# A Helical Minibinder at a Tryptophan Site of a DnaA N-Terminal Domain Protein

A tryptophan lay on a helical face of the target, a DnaA N-terminal domain-containing protein from Bacillota, surrounded by nonpolar, acidic and basic side chains. Variants of an 82-residue minibinder were compared at this site, each made from the running best and ranked against it. All structures, and all verdicts on whether binding rose, fell or held, were computed rather than measured.

Target sequence: MFFDKLFKKKPNEKAIRKFWAEFESRADLFADILQKEEEDGEDFLWMEGMVRKSLKLCVLDSSVGFAFHFERNRDPVRLVFSTKGDDYLRAVGEKLTEYYPQSLSDKIQFAVEE

Starting binder sequence: SREEGAAIFEELISIYRTVAEARARVIAELGEAYDRTGSEDIRRLGIEYNQAFEDIRDILIDRADQYAPAFYEVKRQEAAAQ

Structure prediction before any mutation:
């Protein structure tokens, strides 16, 4: 218990703030892409790759990887982060939620799932 | 030019799609071979291959990002011209 408290993996808050800043800078474009009916277009694949690369830096201490997906059958569309039942990823999800910019709330919403 | 940049963007993402599809097939085949053999070499190869794919993905996505403005400007102009 004491050892766990001293060495428990913690979210990198700077990386999470940077993720949201980068995401926000492209949010209008990402929203346009996500609202299209085509899932496998060049722009969707590029956007998914950009988000994955940036989000990977927020979860560098994960021993179980990470996952996310987009919910496009709603308005606004939604980015969903998966915790995979992992305590570290839950902590990352909580910080992602905490630092989620409210300016995005009518464009691309954010959620965490287990 | 914008048209040239947009074409480069499309080519880079097309290459990424091809690599991702091949990865899925390779990972599935390695998984089946591991199930049949229990070979730790096959399991390690799967891990190494996935890491190489992630590196290739990051390169392609970063390079494509350099051309994304050109691509979207061309798409905006095409939509306006219909």
């Amino acid at each position: 218990m004491f050892f766990d408290k001293l060495f428990k993996k913690k979210p990198n808050e700077k990386a999470i703030r940077k993720f949201w800043a980068e995401f926000e800078s492209r949010a209008d474009l990402f929203a346009d892409i996500l609202q299209k009916e085509e899932e496998d277009g060049e722009d969707f694949l590029w956007m998914e790759g950009m988000v994955r690369k940036s989000l990977k830096l927020c979860v560098l201490d994960s021993s179980v990887g990470f996952a996310f997906h987009f919910e496009r059958n709603r308005d606004p569309v939604r980015l969903v982060f998966s915790t995979k039942g992992d305590d570290y990823l839950r902590a990352v999800g909580e910080k992602l939620t905490e630092y989620y910019p409210q300016s995005l709330s009518d464009k691309i919403q954010f959620a965490v799932e287990e | 030019s914008r048209e040239e940049g947009a074409a480069i963007f499309e080519e880079l993402i097309s290459i990424y799609r091809t690599v991702a599809e091949a990865r899925a097939r390779v990972i599935a085949e390695l998984g089946e071979a591991y199930d049949r053999t229990g070979s730790e070499d096959i399991r390690r190869l799967g891990i190494e291959y996935n890491q190489a794919f992630e590196d290739i993905r990051d390169i392609l996505i970063d390079r494509a990002d350099q051309y994304a403005p050109a691509f979207y400007e061309v798409k905006r102009q095409e939509a306006a011209a219909q």

In the starting model, target Trp46 was enclosed by Phe9 and Ile13 from the binder's first helix and by Ile61, Asp65, Ala68 and Tyr72 from its second. Binder Asp58, Asp62 and Asp65 formed salt bridges with target Lys56, Lys53 and Arg26, respectively.

## The surface around target Trp46

Introducing Glu10Asn, Ile61Tyr and Asp65Tyr into the binder lowered its predicted affinity. Binder Glu10 had only grazed target Glu42, but Ile61 had rested against Trp46, Gly49 and Met50, and Asp65 had paired with Arg26. The candidate could not be placed reliably on the target. Crowding by the tyrosines and loss of the salt bridge were both plausible causes, but the mutations could not be judged separately.

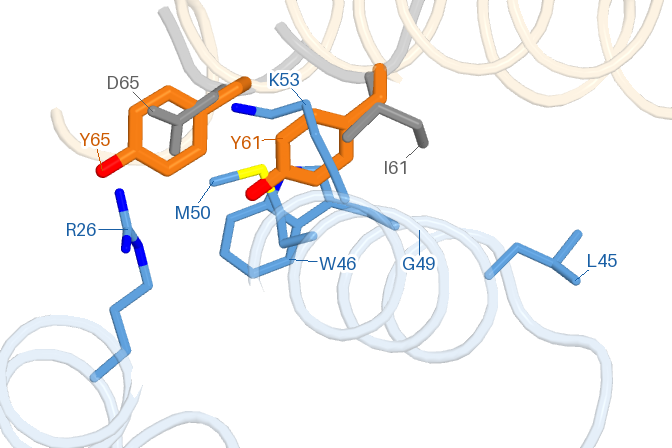
Ile61Tyr and Asp65Tyr are overlaid on the earlier pose near target Arg26, Trp46, Gly49 and Met50, with old side chains gray, new ones orange and target residues blue. In every panel, a dashed line is a polar contact in that particular model; the text counts only contacts that most of the models share.

Predicted engagement of the target by the Ala64Tyr candidate waned. Binder Ala64 had made glancing contact with target Trp46, and with tyrosine there no dependable arrangement of the complex emerged. The space beside the tryptophan was probably too small for an added ring.

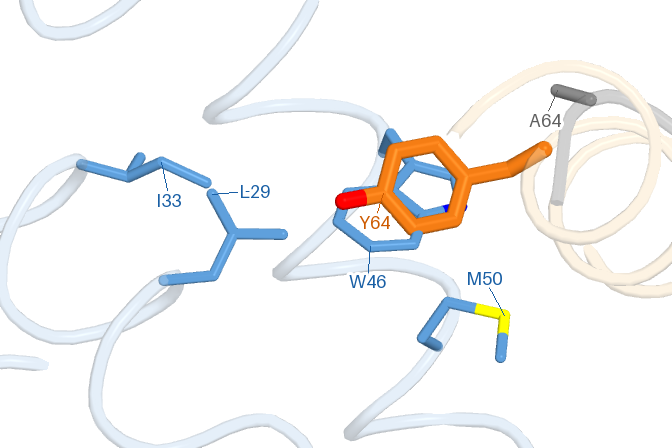
Ala64Tyr is overlaid on the earlier pose beside target Leu29, Ile33, Trp46 and Met50.

Following Ile61Val, modelled binding was greatly enhanced, and this candidate became the running best. Valine kept the contacts with target Trp46, Gly49 and Met50, while adding contact with Lys53 and a backbone hydrogen bond to Trp46. A glycine leaves only a shallow hollow on a helix. Valine, one carbon smaller than isoleucine, may have fitted the hollow at Gly49 better and let the helices settle together.

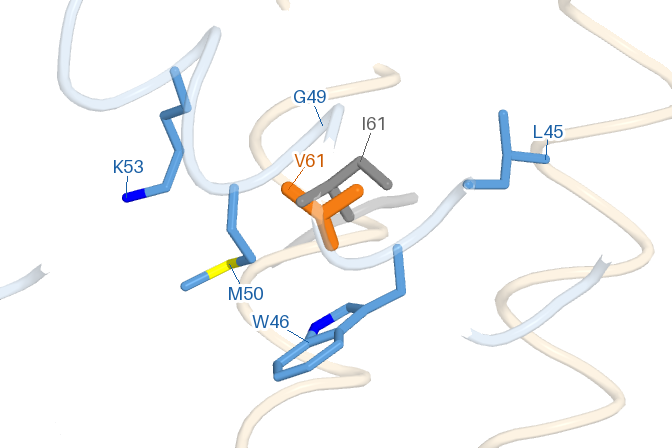
Ile61Val is shown with target Trp46, Gly49, Met50 and Lys53.

Swapping in Tyr72Trp left a weaker predicted binder. In the running best, Tyr72 lay against target Leu29, Ile33 and Asp43 and formed a hydrogen bond with Asp43. Tryptophan touched the same residues without that bond. Its larger ring found no new partner and may have suited the patch less well.

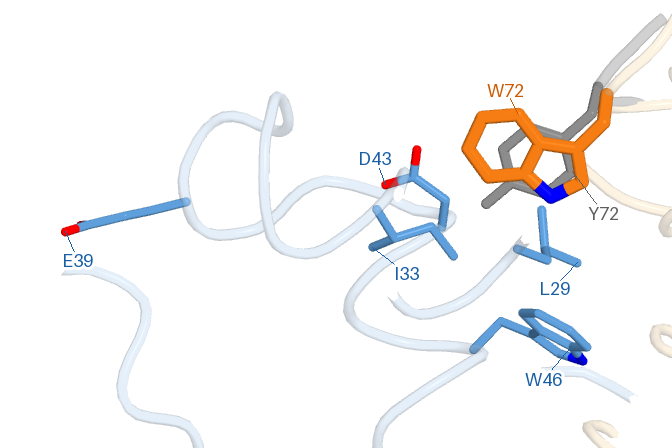
Tyr72Trp is shown with target Leu29, Ile33, Asp43 and Trp46.

The computed verdict on Glu10Ala, Asp58Met and Asp65Ala together was a large loss of binding. Binder Glu10 had sat near the like charge of target Glu42, whereas Asp58 and Asp65 had formed salt bridges with Lys56 and Arg26. The candidate had no well-defined position on the target. Losing those attractions presumably outweighed any relief from repulsion.

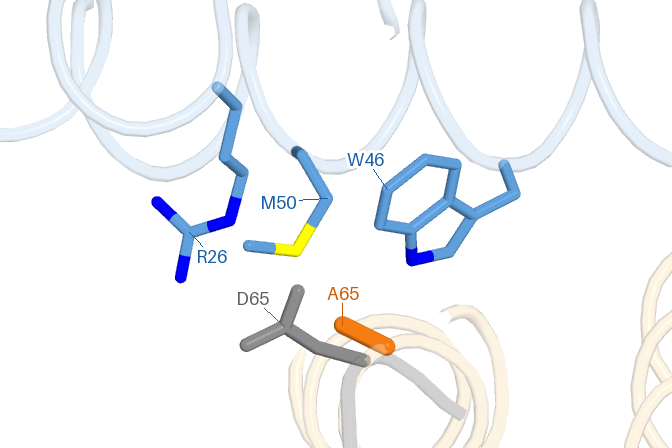
Asp65Ala is overlaid on the earlier pose near target Arg26, Trp46 and Met50.

The candidate carrying Ile13Phe, Val61Trp and Asp65Ile seemed, by prediction, to have far lower affinity than the running best. Binder Ile13, Val61 and Asp65 had all touched target Trp46, and their replacements yielded no trustworthy complex. The larger rings may have overfilled the interface, and isoleucine could not pair with target Arg26, but no single mutation could be blamed.

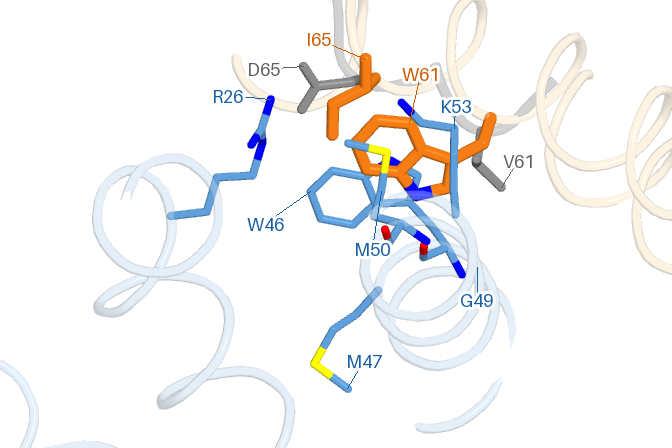
Val61Trp and Asp65Ile are overlaid on the earlier pose near target Arg26, Trp46, Gly49 and Met50.

## Along the target helix from Leu45 to Lys56

Introducing Tyr16Met sharply lowered the binder's predicted affinity. Tyr16, on the first helix, had leaned against target Leu45, and the methionine candidate could not be positioned with confidence. Nonpolar character alone was apparently insufficient here, perhaps because a flexible chain could not replace the broad, rigid face of a ring.

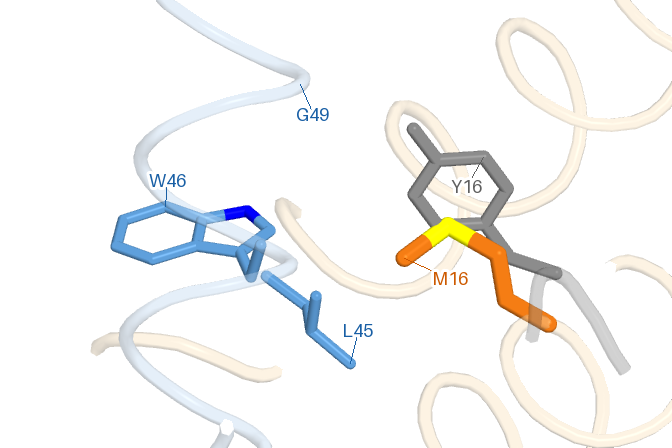
Tyr16Met is shown with target Leu45, Trp46 and Gly49.

Modelled engagement by the Asp58Met candidate weakened. Methionine preserved the contact with target Lys53 but gave up the salt bridge to Lys56. Elsewhere, binder Arg57 lost its packing against target Arg52, and Val61 its backbone hydrogen bond. New contacts, including salt bridges from binder Lys75 to target Glu37 and Asp43, did not compensate, suggesting that an acid suited this position beside the lysines.

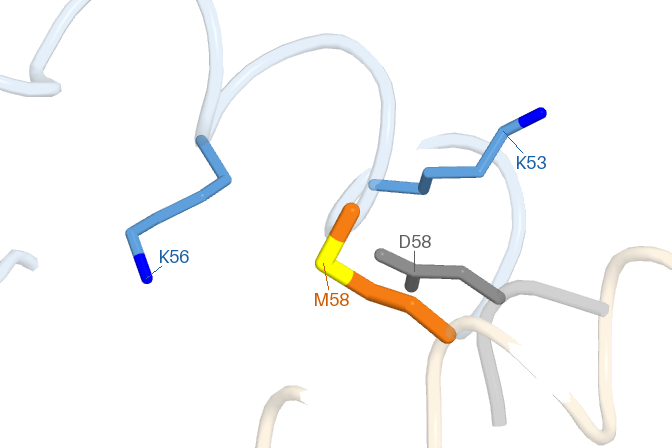
Asp58Met is shown with target Lys53 and Lys56.

Following Val61Ala, predicted binding was greatly reduced. Valine had contacted target Trp46, Gly49, Met50 and Lys53, whereas alanine gave no reliable complex. Read alongside the isoleucine result, this implied a narrow size preference: a lone methyl group probably underfilled the space, and isoleucine probably exceeded it.

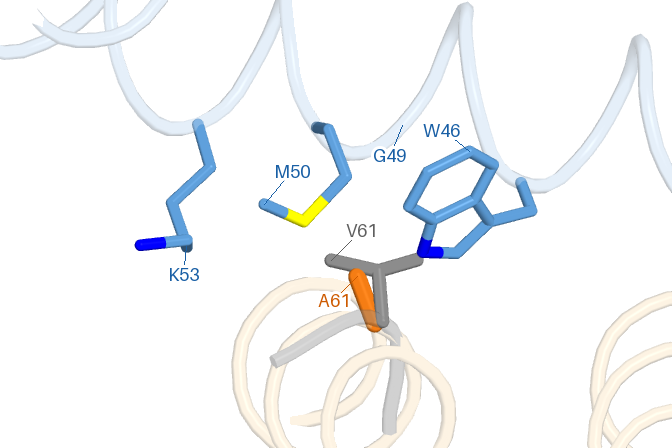
Val61Ala is overlaid on the earlier pose near target Trp46, Gly49, Met50 and Lys53.

Swapping in Arg17Asn produced a much weaker predicted binder. Binder Arg17 lay against target Leu45 in the running best, and in the starting model it had hydrogen-bonded to the backbone of Asp40. The candidate's placement was uncertain, but asparagine was probably too short to reproduce the reach of arginine.

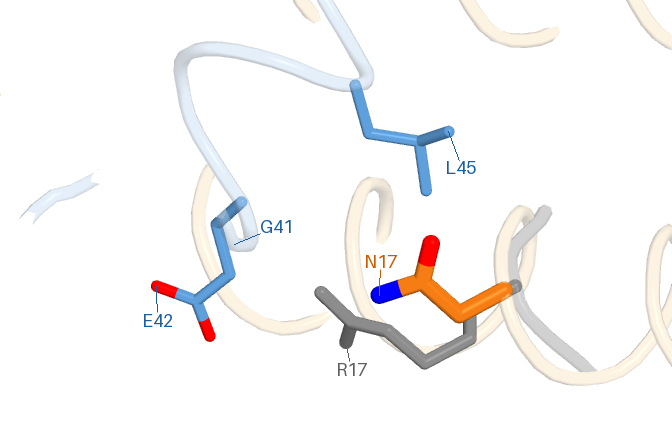
Arg17Asn is overlaid on the earlier pose near target Gly41, Glu42 and Leu45.

The computed binding call for Arg57Gln was a loss. Binder Arg57 had been close to the positive charges of target Arg52 and Lys56, but it had also packed against Arg52. Glutamine made no lasting target contact, and both the backbone hydrogen bond of binder Val61 and the contact of Tyr72 with target Ile33 disappeared. The packing of the long side chain may have been worth more than its repulsion cost.

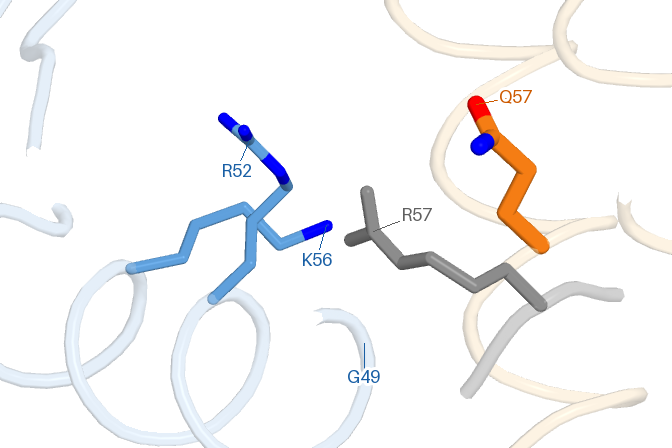
Arg57Gln is shown with target Gly49, Arg52 and Lys56.

## The Leu29 and Ile33 patch and the lysine edge

The Tyr72Phe candidate appeared to have far higher predicted affinity than the running best, and took its place with Val61 retained. Removing the hydroxyl sacrificed the hydrogen bond to target Asp43, yet the ring still met Leu29, Ile33 and Asp43 and now reached Trp46. Binder Phe9 also gained contact with target Glu42. A plain phenyl ring seemingly fitted this largely nonpolar patch better than tyrosine or tryptophan did. The backbone hydrogen bond of Val61 was lost here too, so its absence alone was unlikely to explain the earlier losses.

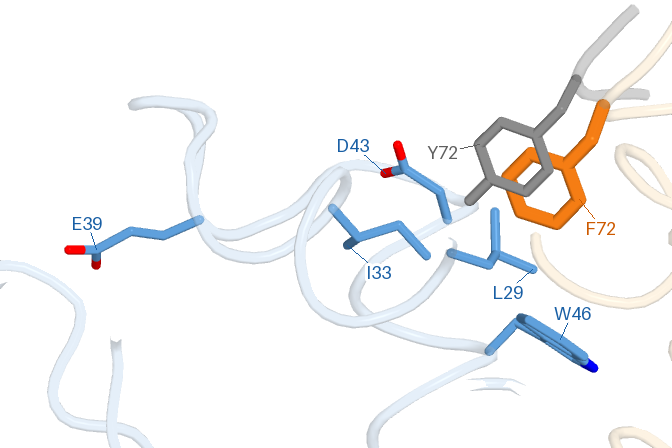
Tyr72Phe is shown with target Leu29, Ile33, Asp43 and Trp46.

Introducing Glu54Ser kept predicted affinity about the same, and the running best stood. Glutamate had scarcely reached target Lys56, whereas serine formed a hydrogen bond with it and binder Asp55 gained a salt bridge to it. Binder Glu10, meanwhile, came near the like charge of target Glu42. Polar contacts compete with water, which may explain why the additions brought no clear benefit.

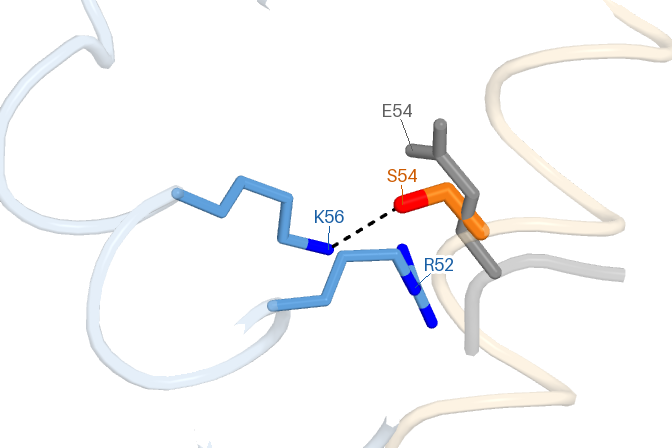
Glu54Ser is shown with target Arg52 and Lys56.

Predicted engagement by the candidate combining Tyr49Thr, Glu54Ser and Asp62Ser intensified, and all three mutations were carried forward. Binder position 49 had no persistent target contact before or after. Ser54 again bonded to target Lys56, while Ser62 only brushed Lys53, with which the aspartate had formed a salt bridge. Binder Tyr16 gained contact with target Gly49, and Val61 with Trp46. Because Glu54Ser alone had been neutral, the gain presumably required at least one of the other mutations, though the contacts did not show which.

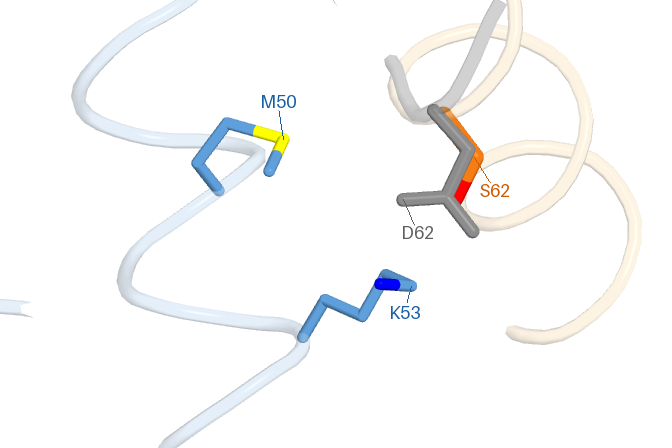
Asp62Ser is shown with target Met50 and Lys53.

Following Ser62Gln, Asp65Val and Phe72His, computed binding fell steeply, and no credible complex was obtained. Binder Ser62 had contributed little contact, but Asp65 had paired with target Arg26, hydrogen-bonded to Trp46 and touched Met50, while Phe72 had covered the nonpolar patch. Valine could make neither polar interaction, and histidine offered a smaller, more polar ring. Either could have contributed, and an effect of glutamine could not be excluded.

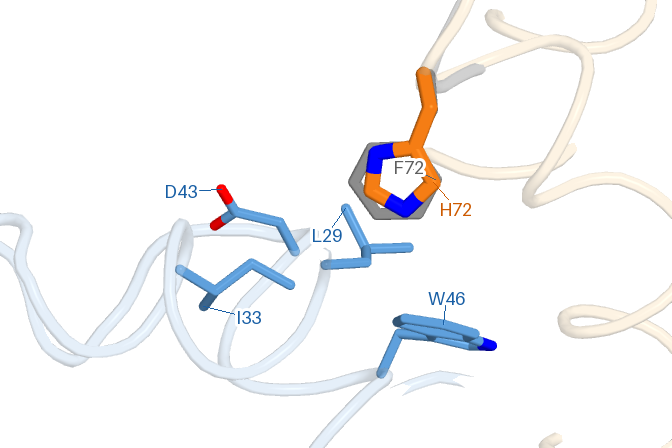
Phe72His is overlaid on the earlier pose near target Leu29, Ile33, Asp43 and Trp46.

## The flanks of the interface

Swapping in Phe71Tyr left a roughly equal predicted binder, and the mutation was not retained. Binder Phe71 had lain against target Glu42 and Asp43. Tyrosine stayed against Glu42 and added a hydrogen bond to it but no longer met Asp43, and binder Tyr16 lost contact with Gly49. These changes seemingly cancelled.

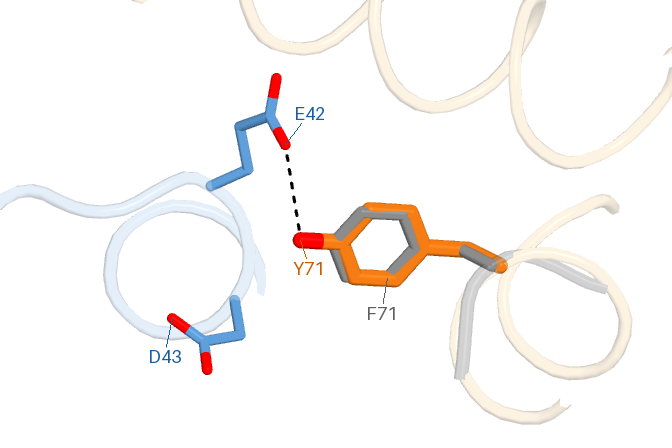
Phe71Tyr is shown with target Glu42 and Asp43.

The computed binding call for Leu12Thr, Arg23His and Arg57Met was essentially no change, so the running best remained. Binder positions 12 and 23 made no sustained target contact in either form. Met57 kept the packing against target Arg52 without the charge repulsion, although Tyr16 again lost contact with Gly49. Together with the glutamine result, this suggested that packing mattered more than charge at position 57, though the accompanying mutations limited that inference.

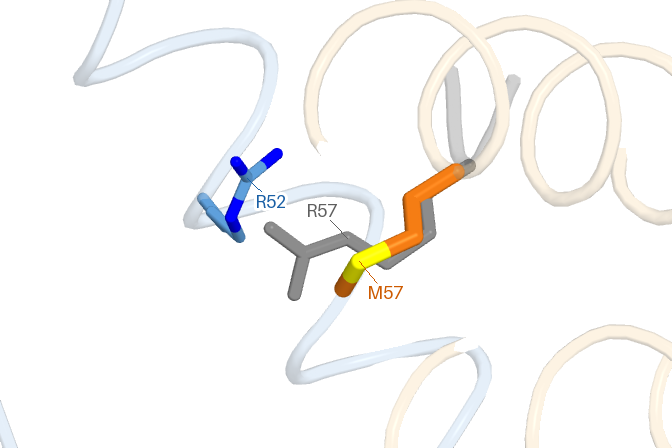
Arg57Met is shown with target Arg52.

The Tyr16Thr candidate seemed to have lower predicted affinity than the running best and was set aside. Binder Tyr16 had covered target Gly49, whereas threonine held no stable contact with the target, and Val61 lost its contact with Trp46. As with methionine, a smaller, nonaromatic side chain apparently could not stand in for the ring.

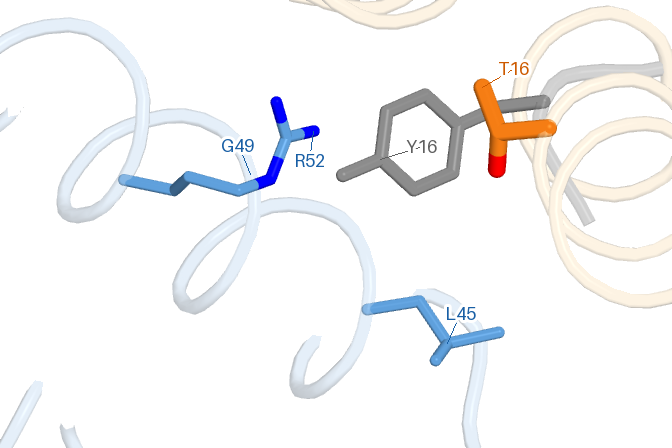
Tyr16Thr is shown with target Leu45, Gly49 and Arg52.

## The interface as a whole

The best design overall carried Tyr49Thr, Glu54Ser, Ile61Val, Asp62Ser and Tyr72Phe. It ranked far above the start in predicted binding, and its interface was modelled with confidence.

Final binder sequence: SREEGAAIFEELISIYRTVAEARARVIAELGEAYDRTGSEDIRRLGIETNQAFSDIRDILVSRADQYAPAFFEVKRQEAAAQ

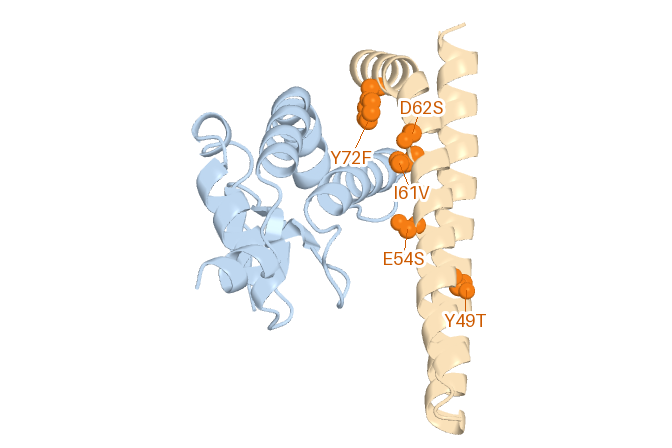
The final complex is shown with the target pale blue, the binder pale orange and the side chains that differ from the start as orange spheres.

The predictions favored closely sized nonpolar side chains around target Trp46, most clearly valine at binder position 61, opposite Gly49, and phenylalanine at 72, against Leu29 and Ile33. Binder Phe9, Ile13 and Ala68 completed this enclosure, though none was varied alone. On the first helix, they also favored the ring of Tyr16 and the long side chain of Arg17.

Among polar contacts, they favored binder Asp58 opposite target Lys56 and probably Asp65 opposite Arg26, although Asp65 was only replaced in combinations. The salt bridge from position 62 was dispensable in the combination that placed serines at 54 and 62. Position 57 appeared to need a long side chain able to pack against target Arg52, and position 71 accepted phenylalanine or tyrosine.

The predictions disfavored a bulky ring at 64, either added or reduced bulk at 61, a larger or more polar ring at 72, smaller side chains at 16 and 17, and removal of the acids facing target Lys56 and Arg26.